# What does a DUF4258 protein ask of a nanobody?

A phenylalanine sits beside a tyrosine at the end of a helix in the target, a DUF4258 domain-containing protein, forming an aromatic patch among polar and charged neighbours. The binder is a nanobody modelled against this patch. All structures here, and all verdicts on whether binding improves or suffers, are computed rather than measured.

Target sequence: MIITKHAQKRLKERCGLNKKASERLAKLAYEHGIKHNETTGNLRKWVDSQYFYNETANNIRLYGDKAFIFSDYKLITVLQIPHNLVKYVKRRA

Starting nanobody: QLQLVESGGGLVQAGGSMRLSCAASRNIIFPGSGWHRQAPGKQRELVAKIVSDLTDYADSVKGRFTISRDNTKNTVYLQMNSLKVEDTAVYYCAAFSESEGRSYWGQGTQVTVSS

Folding the sequences together gives this model.
Amino acid sequence: MIITKHAQKRLKERCGLNKKASERLAKLAYEHGIKHNETTGNLRKWVDSQYFYNETANNIRLYGDKAFIFSDYKLITVLQIPHNLVKYVKRRA
Amino acid sequence: QLQLVESGGGLVQAGGSMRLSCAASRNIIFPGSGWHRQAPGKQRELVAKIVSDLTDYADSVKGRFTISRDNTKNTVYLQMNSLKVEDTAVYYCAAFSESEGRSYWGQGTQVTVSS
Repeated sequence: MIITKHAQKRLKERCGLNKKASERLAKLAYEHGIKHNETTGNLRKWVDSQYFYNETANNIRLYGDKAFIFSDYKLITVLQIPHNLVKYVKRRA
Repeated sequence: QLQLVESGGGLVQAGGSMRLSCAASRNIIFPGSGWHRQAPGKQRELVAKIVSDLTDYADSVKGRFTISRDNTKNTVYLQMNSLKVEDTAVYYCAAFSESEGRSYWGQGTQVTVSS
């Protein structure tokens, strides 16, 4: 999984991860994260806004309390999901 | 294979109207879609984008062009009114597939506006 220098910096700052751990987390988020079509309500509206206002975002995964912003297969940055919306991030079976 | 197919282009007189369509060859959900254009000798530029009910337009087309989406047909439209010679370009639709993790572009459709 390719990650940018900016995304690596964010993962180190927010999660304490080195490059190898950051790449592993990015792969997990890509493979297992919640996608746009799996969101509803105010969480969906928030994800819509990230796609709309972030011109480089074309693939967003919600994993844990973070949104992983991808351009194709490259992790561009990681955002904090608004605290009041984190409880709506659920993995569907 | 997933393809985006543009249609509706052609020749139109200045002041006229034209509607472009972009349909996916499979029923795949795209979070957002857009229309781009490239005039001869110029760089490709974004014309309009749509994500759910959020839309935005290039300044040069605001008030004249409208992007819309029909989710039941998985089709994105560009309604172009009050066309100008400067709108002459190849128009491309683009969308991103979350399931495949890649962007798709149509082959383009020519729009020619004559005075």

Residues are numbered sequentially along each chain, not by an antibody scheme. At the start, the nanobody's CDR2 loop gathers around target D48, Y51 and F52, CDR1 meets target H36 and Y51, and CDR3 reaches from target K35 to N59. Each trial mutates the best design so far, called the parent.

## Trial 1

Tighter or looser binding after V51→A + E98→R?

Looser, by prediction, so the parent stays. Binder V51 in CDR2 rests against target D48, Y51 and F52, while E98 in CDR3 hydrogen-bonds to target Y51 and the H36 backbone. The variant cannot be placed reliably. Alanine offers less hydrophobic surface and arginine brings positive charge near target K35, so either could be responsible.

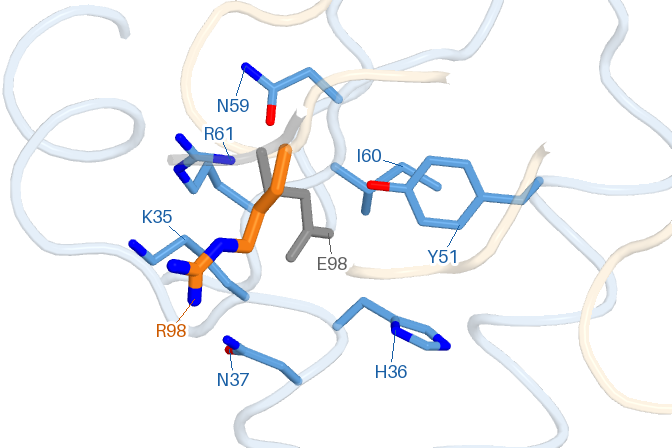
E98→R overlaid on the parent's pose, with the old side chain gray, the new one orange, and target residues including K35, H36 and Y51 blue. In every panel, a dashed line is a polar contact in that particular model; the text goes by what most predictions agree on, which may be fewer bonds.

## Trial 2

Up, down, or flat: where does binding go after P31→L + E98→D?

Up, in the model, and both mutations are carried forward. Leucine in CDR1 touches target H36 and Y51, as proline did. The shorter acid at binder position 98 keeps the bond to the H36 backbone, loses the one to Y51 and gains a salt bridge with target R61. Binder V51 slips away from target D48. The salt bridge may explain the gain, but neither mutation is tested alone here.

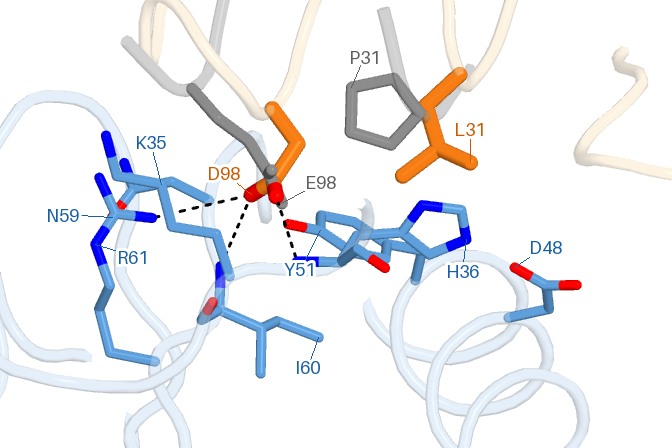
P31→L + E98→D beside target H36, Y51 and R61.

## Trial 3

Would K49→S count as an affinity-maturing change?

No, it sharply erodes predicted affinity. Binder K49 in CDR2 lies against target F52 and hydrogen-bonds to its backbone. With serine, no dependable binding arrangement emerges. Serine is probably too short to supply either lysine's hydrocarbon stem or its far-reaching donor.

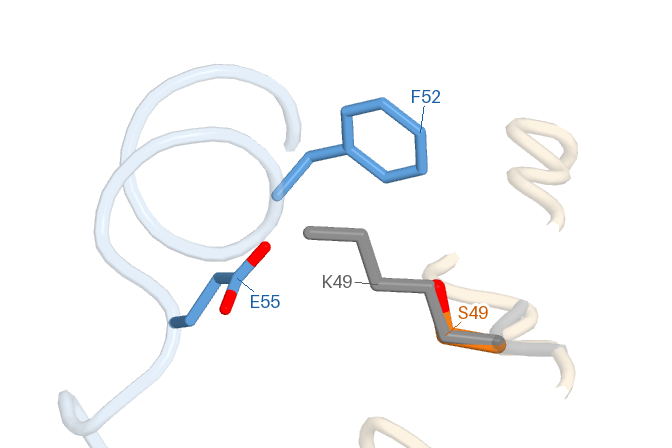
K49→S overlaid on the parent's pose, near target F52 and E55.

## Trial 4

Should L31→K + D98→E go into the affinity-maturation round?

No; the pair is predicted to undermine binding severely. In the parent, L31 contacts target H36 and Y51, and D98 pairs with target R61. The variant's position is uncertain. Lysine puts a charge where a hydrophobic side chain sat, and the longer acid may misalign the salt bridge, but their effects cannot be separated.

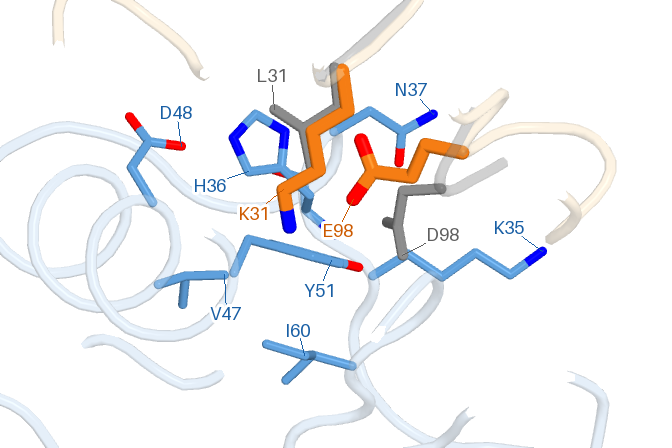
L31→K + D98→E overlaid on the parent's pose, near target K35, H36 and Y51.

## Trial 5

Is binding tighter or looser after L54→Y + G101→T?

Much looser, as computed. Binder L54 in CDR2 leans on target F52, while G101 in CDR3 only grazes target N58, N59 and D72. The model finds no convincing fit for the variant. Both replacements add bulk, so crowding at either site is plausible.

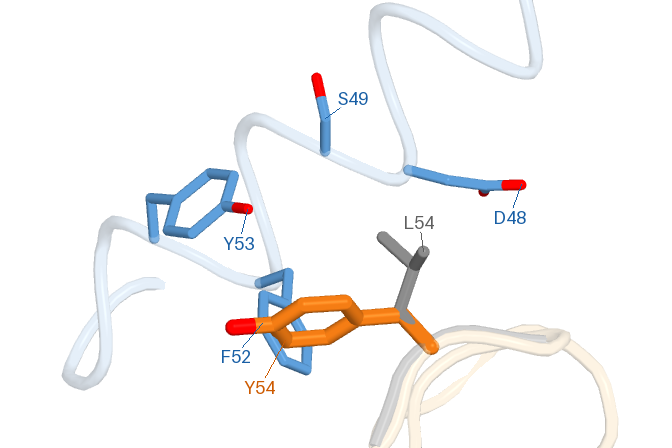
L54→Y overlaid on the parent's pose, near target D48, S49 and F52.

## Trial 6

Does binding go up, go down or stay flat after D56→Y?

Up, by prediction, and Y56 joins the parent. This CDR2 position contacts target F52 both before and after the mutation. An aromatic ring is probably a better neighbour for phenylalanine than a carboxylate, which prefers to stay surrounded by water.

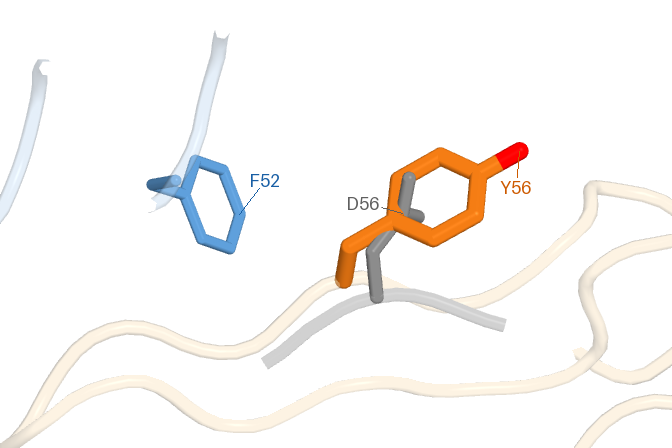
D56→Y beside target F52.

## Trial 7

Is F96→L an affinity-maturing mutation?

No, modelled affinity drops steeply. Binder F96 in CDR3 now sits against target Y51 and N58. Leucine keeps both partners, although binder D98 loses its contact with Y51. The broad, flat ring may fill this space and support the loop better than a branched side chain does.

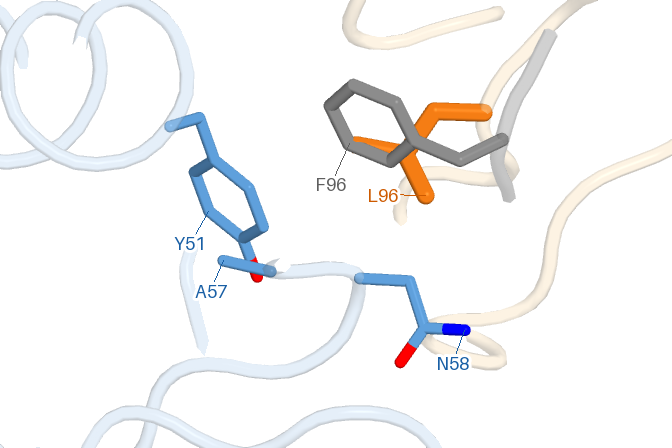
F96→L beside target Y51, A57 and N58.

## Trial 8

Does G101→S + R102→T belong in the maturation round?

No; binding is expected to suffer badly. In this parent, the G101 backbone hydrogen-bonds to target N58, and its CDR3 neighbour R102 just brushes target N58 and D72. The variant has no trustworthy placement. Glycine may allow a turn that serine resists, though the threonine could also be to blame.

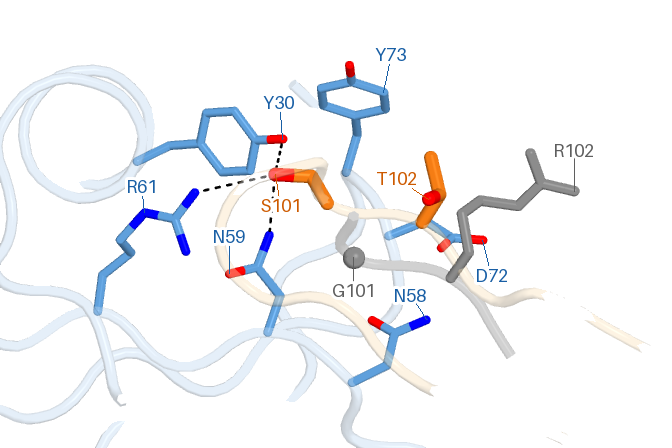
G101→S + R102→T near target N58, N59 and D72.

## Trial 9

Tighter or looser with R102→Y?

Looser, the model says. Arginine hardly engages the target, whereas tyrosine settles against target D72 and Y73. Binder L46 also gains contact with target E55, and D98 with target N37. However, binder S52, L54 and D98 lose packing against target D48, S49 and Y51, respectively. The new contacts seem to come at the expense of the hold on the helix.

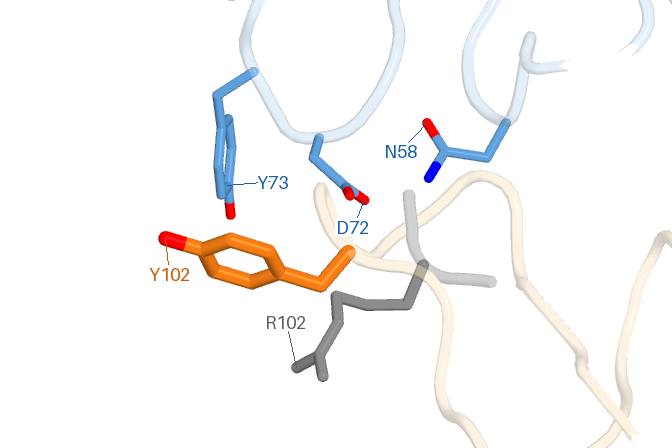
R102→Y beside target N58, D72 and Y73.

## Trial 10

Up, down, or flat after S103→G?

Far down, in predicted binding. Binder S103 in CDR3 hydrogen-bonds to target N58, and the glycine variant cannot be positioned with confidence. Removing the hydroxyl probably costs that bond and may also slacken the base of the loop.

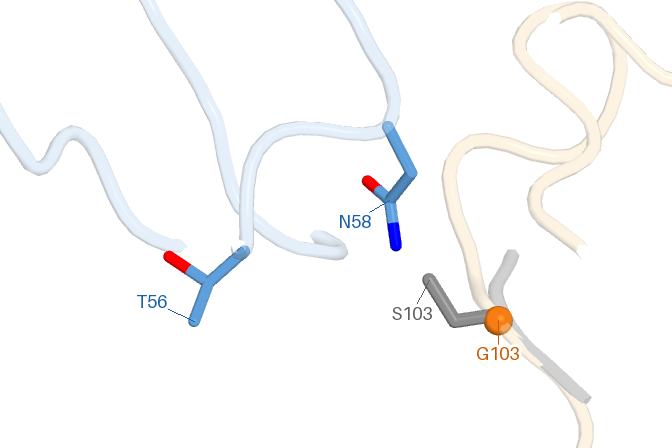
S103→G overlaid on the parent's pose, near target T56 and N58.

## Trial 11

Would K49→M mature affinity?

No, computed affinity falls greatly, and no clear pose replaces lysine's hold on target F52. Methionine has much of lysine's length but lacks its charge and cannot donate a hydrogen bond to the target backbone. Together with the serine result, this suggests that the position needs both reach and an amino group.

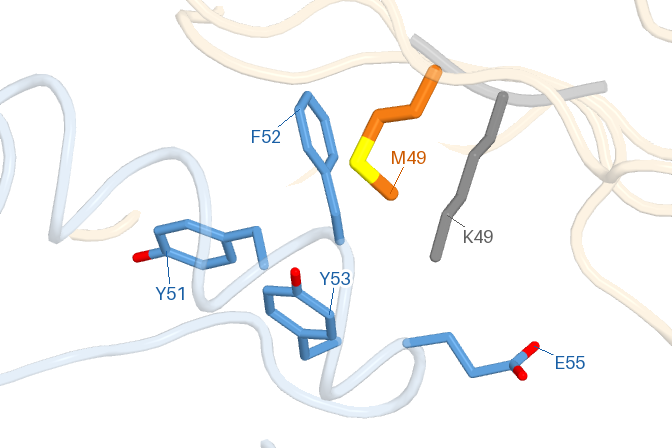
K49→M near target Y51, F52 and E55.

## Trial 12

Should the maturation round take up D98→N + R102→W?

No; predicted binding is much weaker. In this parent, D98 rests on target Y51 and R102 skims target N58 and D72. The variant neutralizes both charges and adds a bulky ring to CDR3. Its placement is unresolved, so contacts cannot show which change matters.

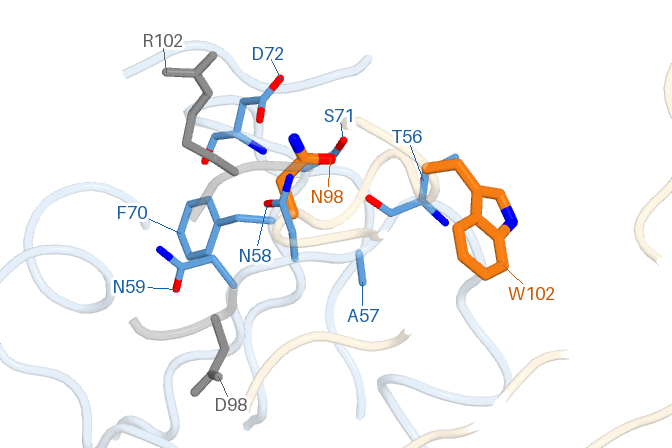
D98→N + R102→W overlaid on the parent's pose, near target N58, N59 and D72.

## Trial 13

Does D98→E + S99→P tighten or loosen binding?

It loosens binding in the model. Glutamate retains the contact with target Y51, adds contacts with K35 and H36, and hydrogen-bonds to Y51 and the H36 backbone. Binder position 99 has no lasting partner as either residue. These richer contacts do not explain the loss; proline may strain CDR3.

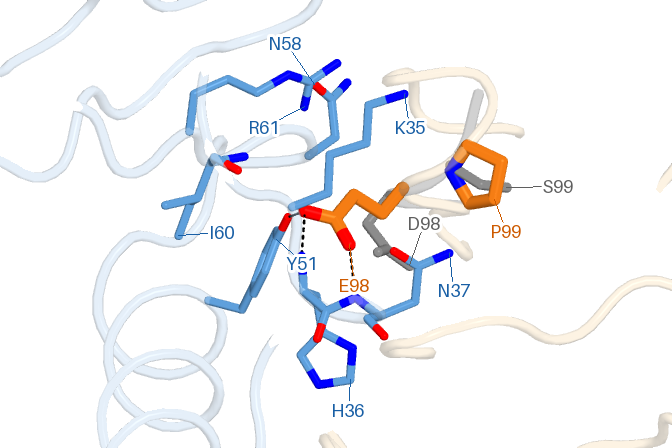
D98→E + S99→P near target K35, H36 and Y51.

## Trial 14

Is binding up, down or flat with S52→H?

Down, by a large predicted margin. Binder S52 in CDR2 nestles against target D48 and hydrogen-bonds to it, whereas histidine makes only glancing contact. A small hydroxyl apparently meets this carboxylate at a distance and angle that the ring cannot match.

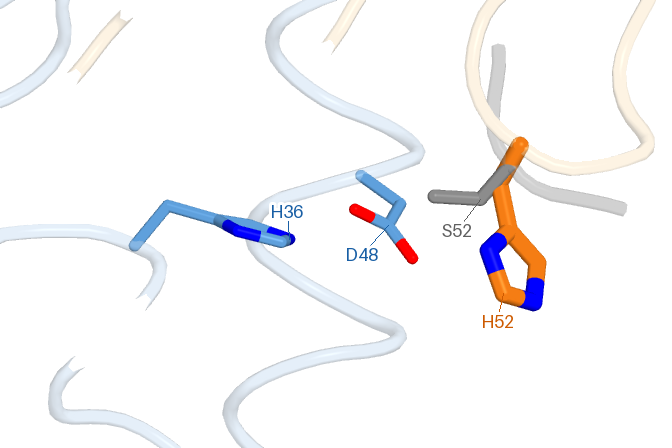
S52→H near target H36 and D48.

## Trial 15

Does G101→Y qualify as affinity-maturing?

No, it erodes predicted affinity. Tyrosine hydrogen-bonds to target K35 and lies against K35, N59 and R61. Gone are glycine's backbone bond to target N58 and the contact between binder D98 and target Y51. The new interactions seem not to repay the disturbance to CDR3.

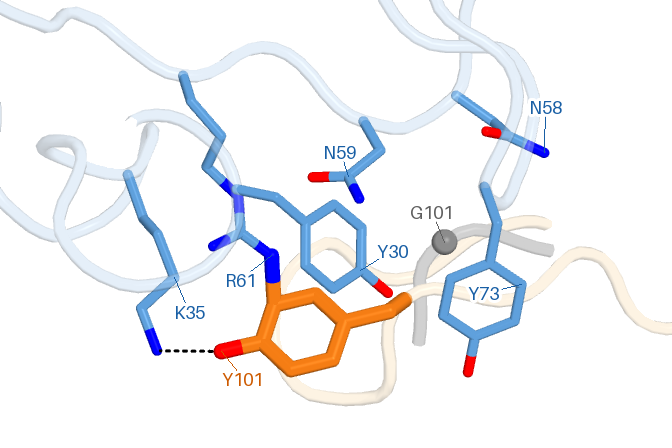
G101→Y beside target K35, N58, N59 and R61.

## Trial 16

Should G101→I enter the maturation round?

No; it is expected to weaken binding greatly. Where glycine bonds to target N58 through its backbone, isoleucine leaves the complex poorly defined. Every replacement tried here, alone or paired, has lost ground, which suggests that the loop relies on glycine's small size or backbone freedom.

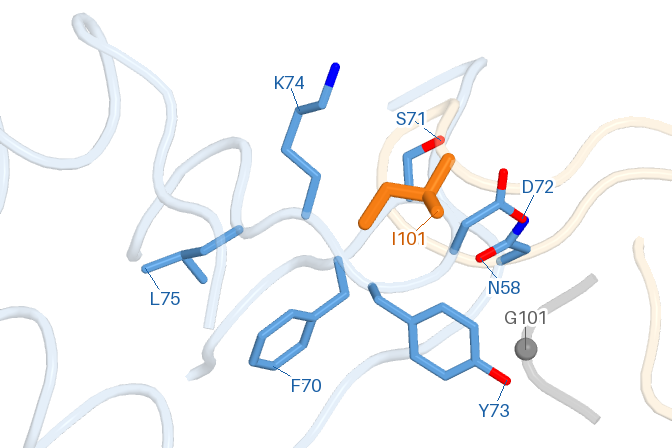
G101→I overlaid on the parent's pose, near target N58, D72 and Y73.

## Trial 17

Tighter or looser binding after L31→P?

Much tighter, by prediction, and this return to proline becomes the parent. Leucine touches target H36 and Y51, while proline touches H36 and N37 in a shifted pose. Binder K49 exchanges its bond to the target F52 backbone for bonds to the Y51 and N54 backbones, and framework L46 meets target E55. Binder S52 and D98 give up packing against target D48 and Y51, respectively.

Proline's rigidity may help seat the nanobody this way. The result also hints that leucine was a passenger in trial 2, although position 56 has changed since then.

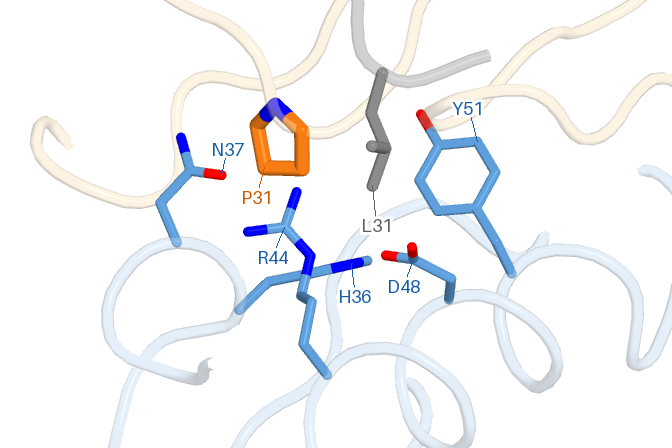
L31→P beside target H36, N37 and Y51.

## Trial 18

Up, down, or flat: how does binding respond to D98→P?

Sharply down, as modelled, so the parent stays. Binder D98 now lies against target K35, hydrogen-bonds to the backbones of H36 and N37, and uses its own backbone to bond with R61. The proline variant finds no reliable seat. Proline removes both the carboxylate and the backbone NH, probably dismantling this network.

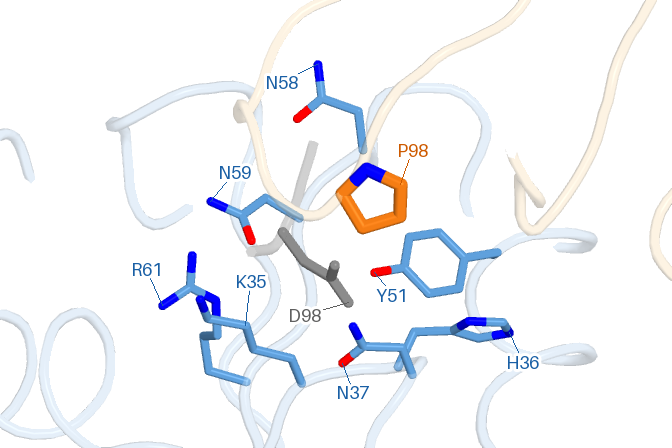
D98→P near target K35, H36, N37 and R61.

## Which design comes out best?

The design from trial 17 does, with far better predicted binding than the start and a confidently modelled interface. Its net mutations are D56→Y + E98→D.

Final nanobody: QLQLVESGGGLVQAGGSMRLSCAASRNIIFPGSGWHRQAPGKQRELVAKIVSDLTYYADSVKGRFTISRDNTKNTVYLQMNSLKVEDTAVYYCAAFSDSEGRSYWGQGTQVTVSS

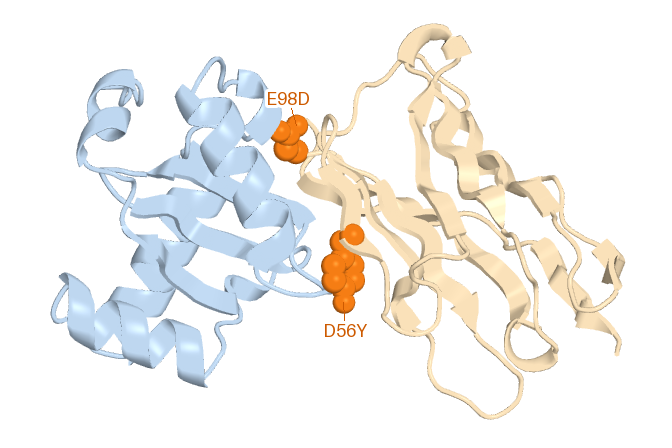
The whole final complex, with the target pale blue, the binder pale orange, and the changed side chains Y56 and D98 as orange spheres.

## What does this target want from a binder?

The predictions favor a hydrophobic rim around target F52, supplied by binder V51, L54 and an aromatic Y56, which also hydrogen-bonds to target E55. Beside it they favor precisely sized donors: a long lysine at binder position 49 for the backbone at and beyond the helix end, and a small serine at 52 for target D48.

In the other binder loops, they favor proline at 31 against target H36 and N37, a short acid at 98 for the backbone of those same residues, an aromatic ring at 96 near target N58, and glycine at 101. Serine at 103 is preferred to glycine, although its earlier bond to N58 is not among the final contacts.

The predictions argue against removing the donor at 49, enlarging 52 or 101, trading the ring at 96 for leucine, or putting proline at 98. They also caution against adding bulk to CDR3 just to touch more of the target, since the new contacts can displace ones that seem to matter more.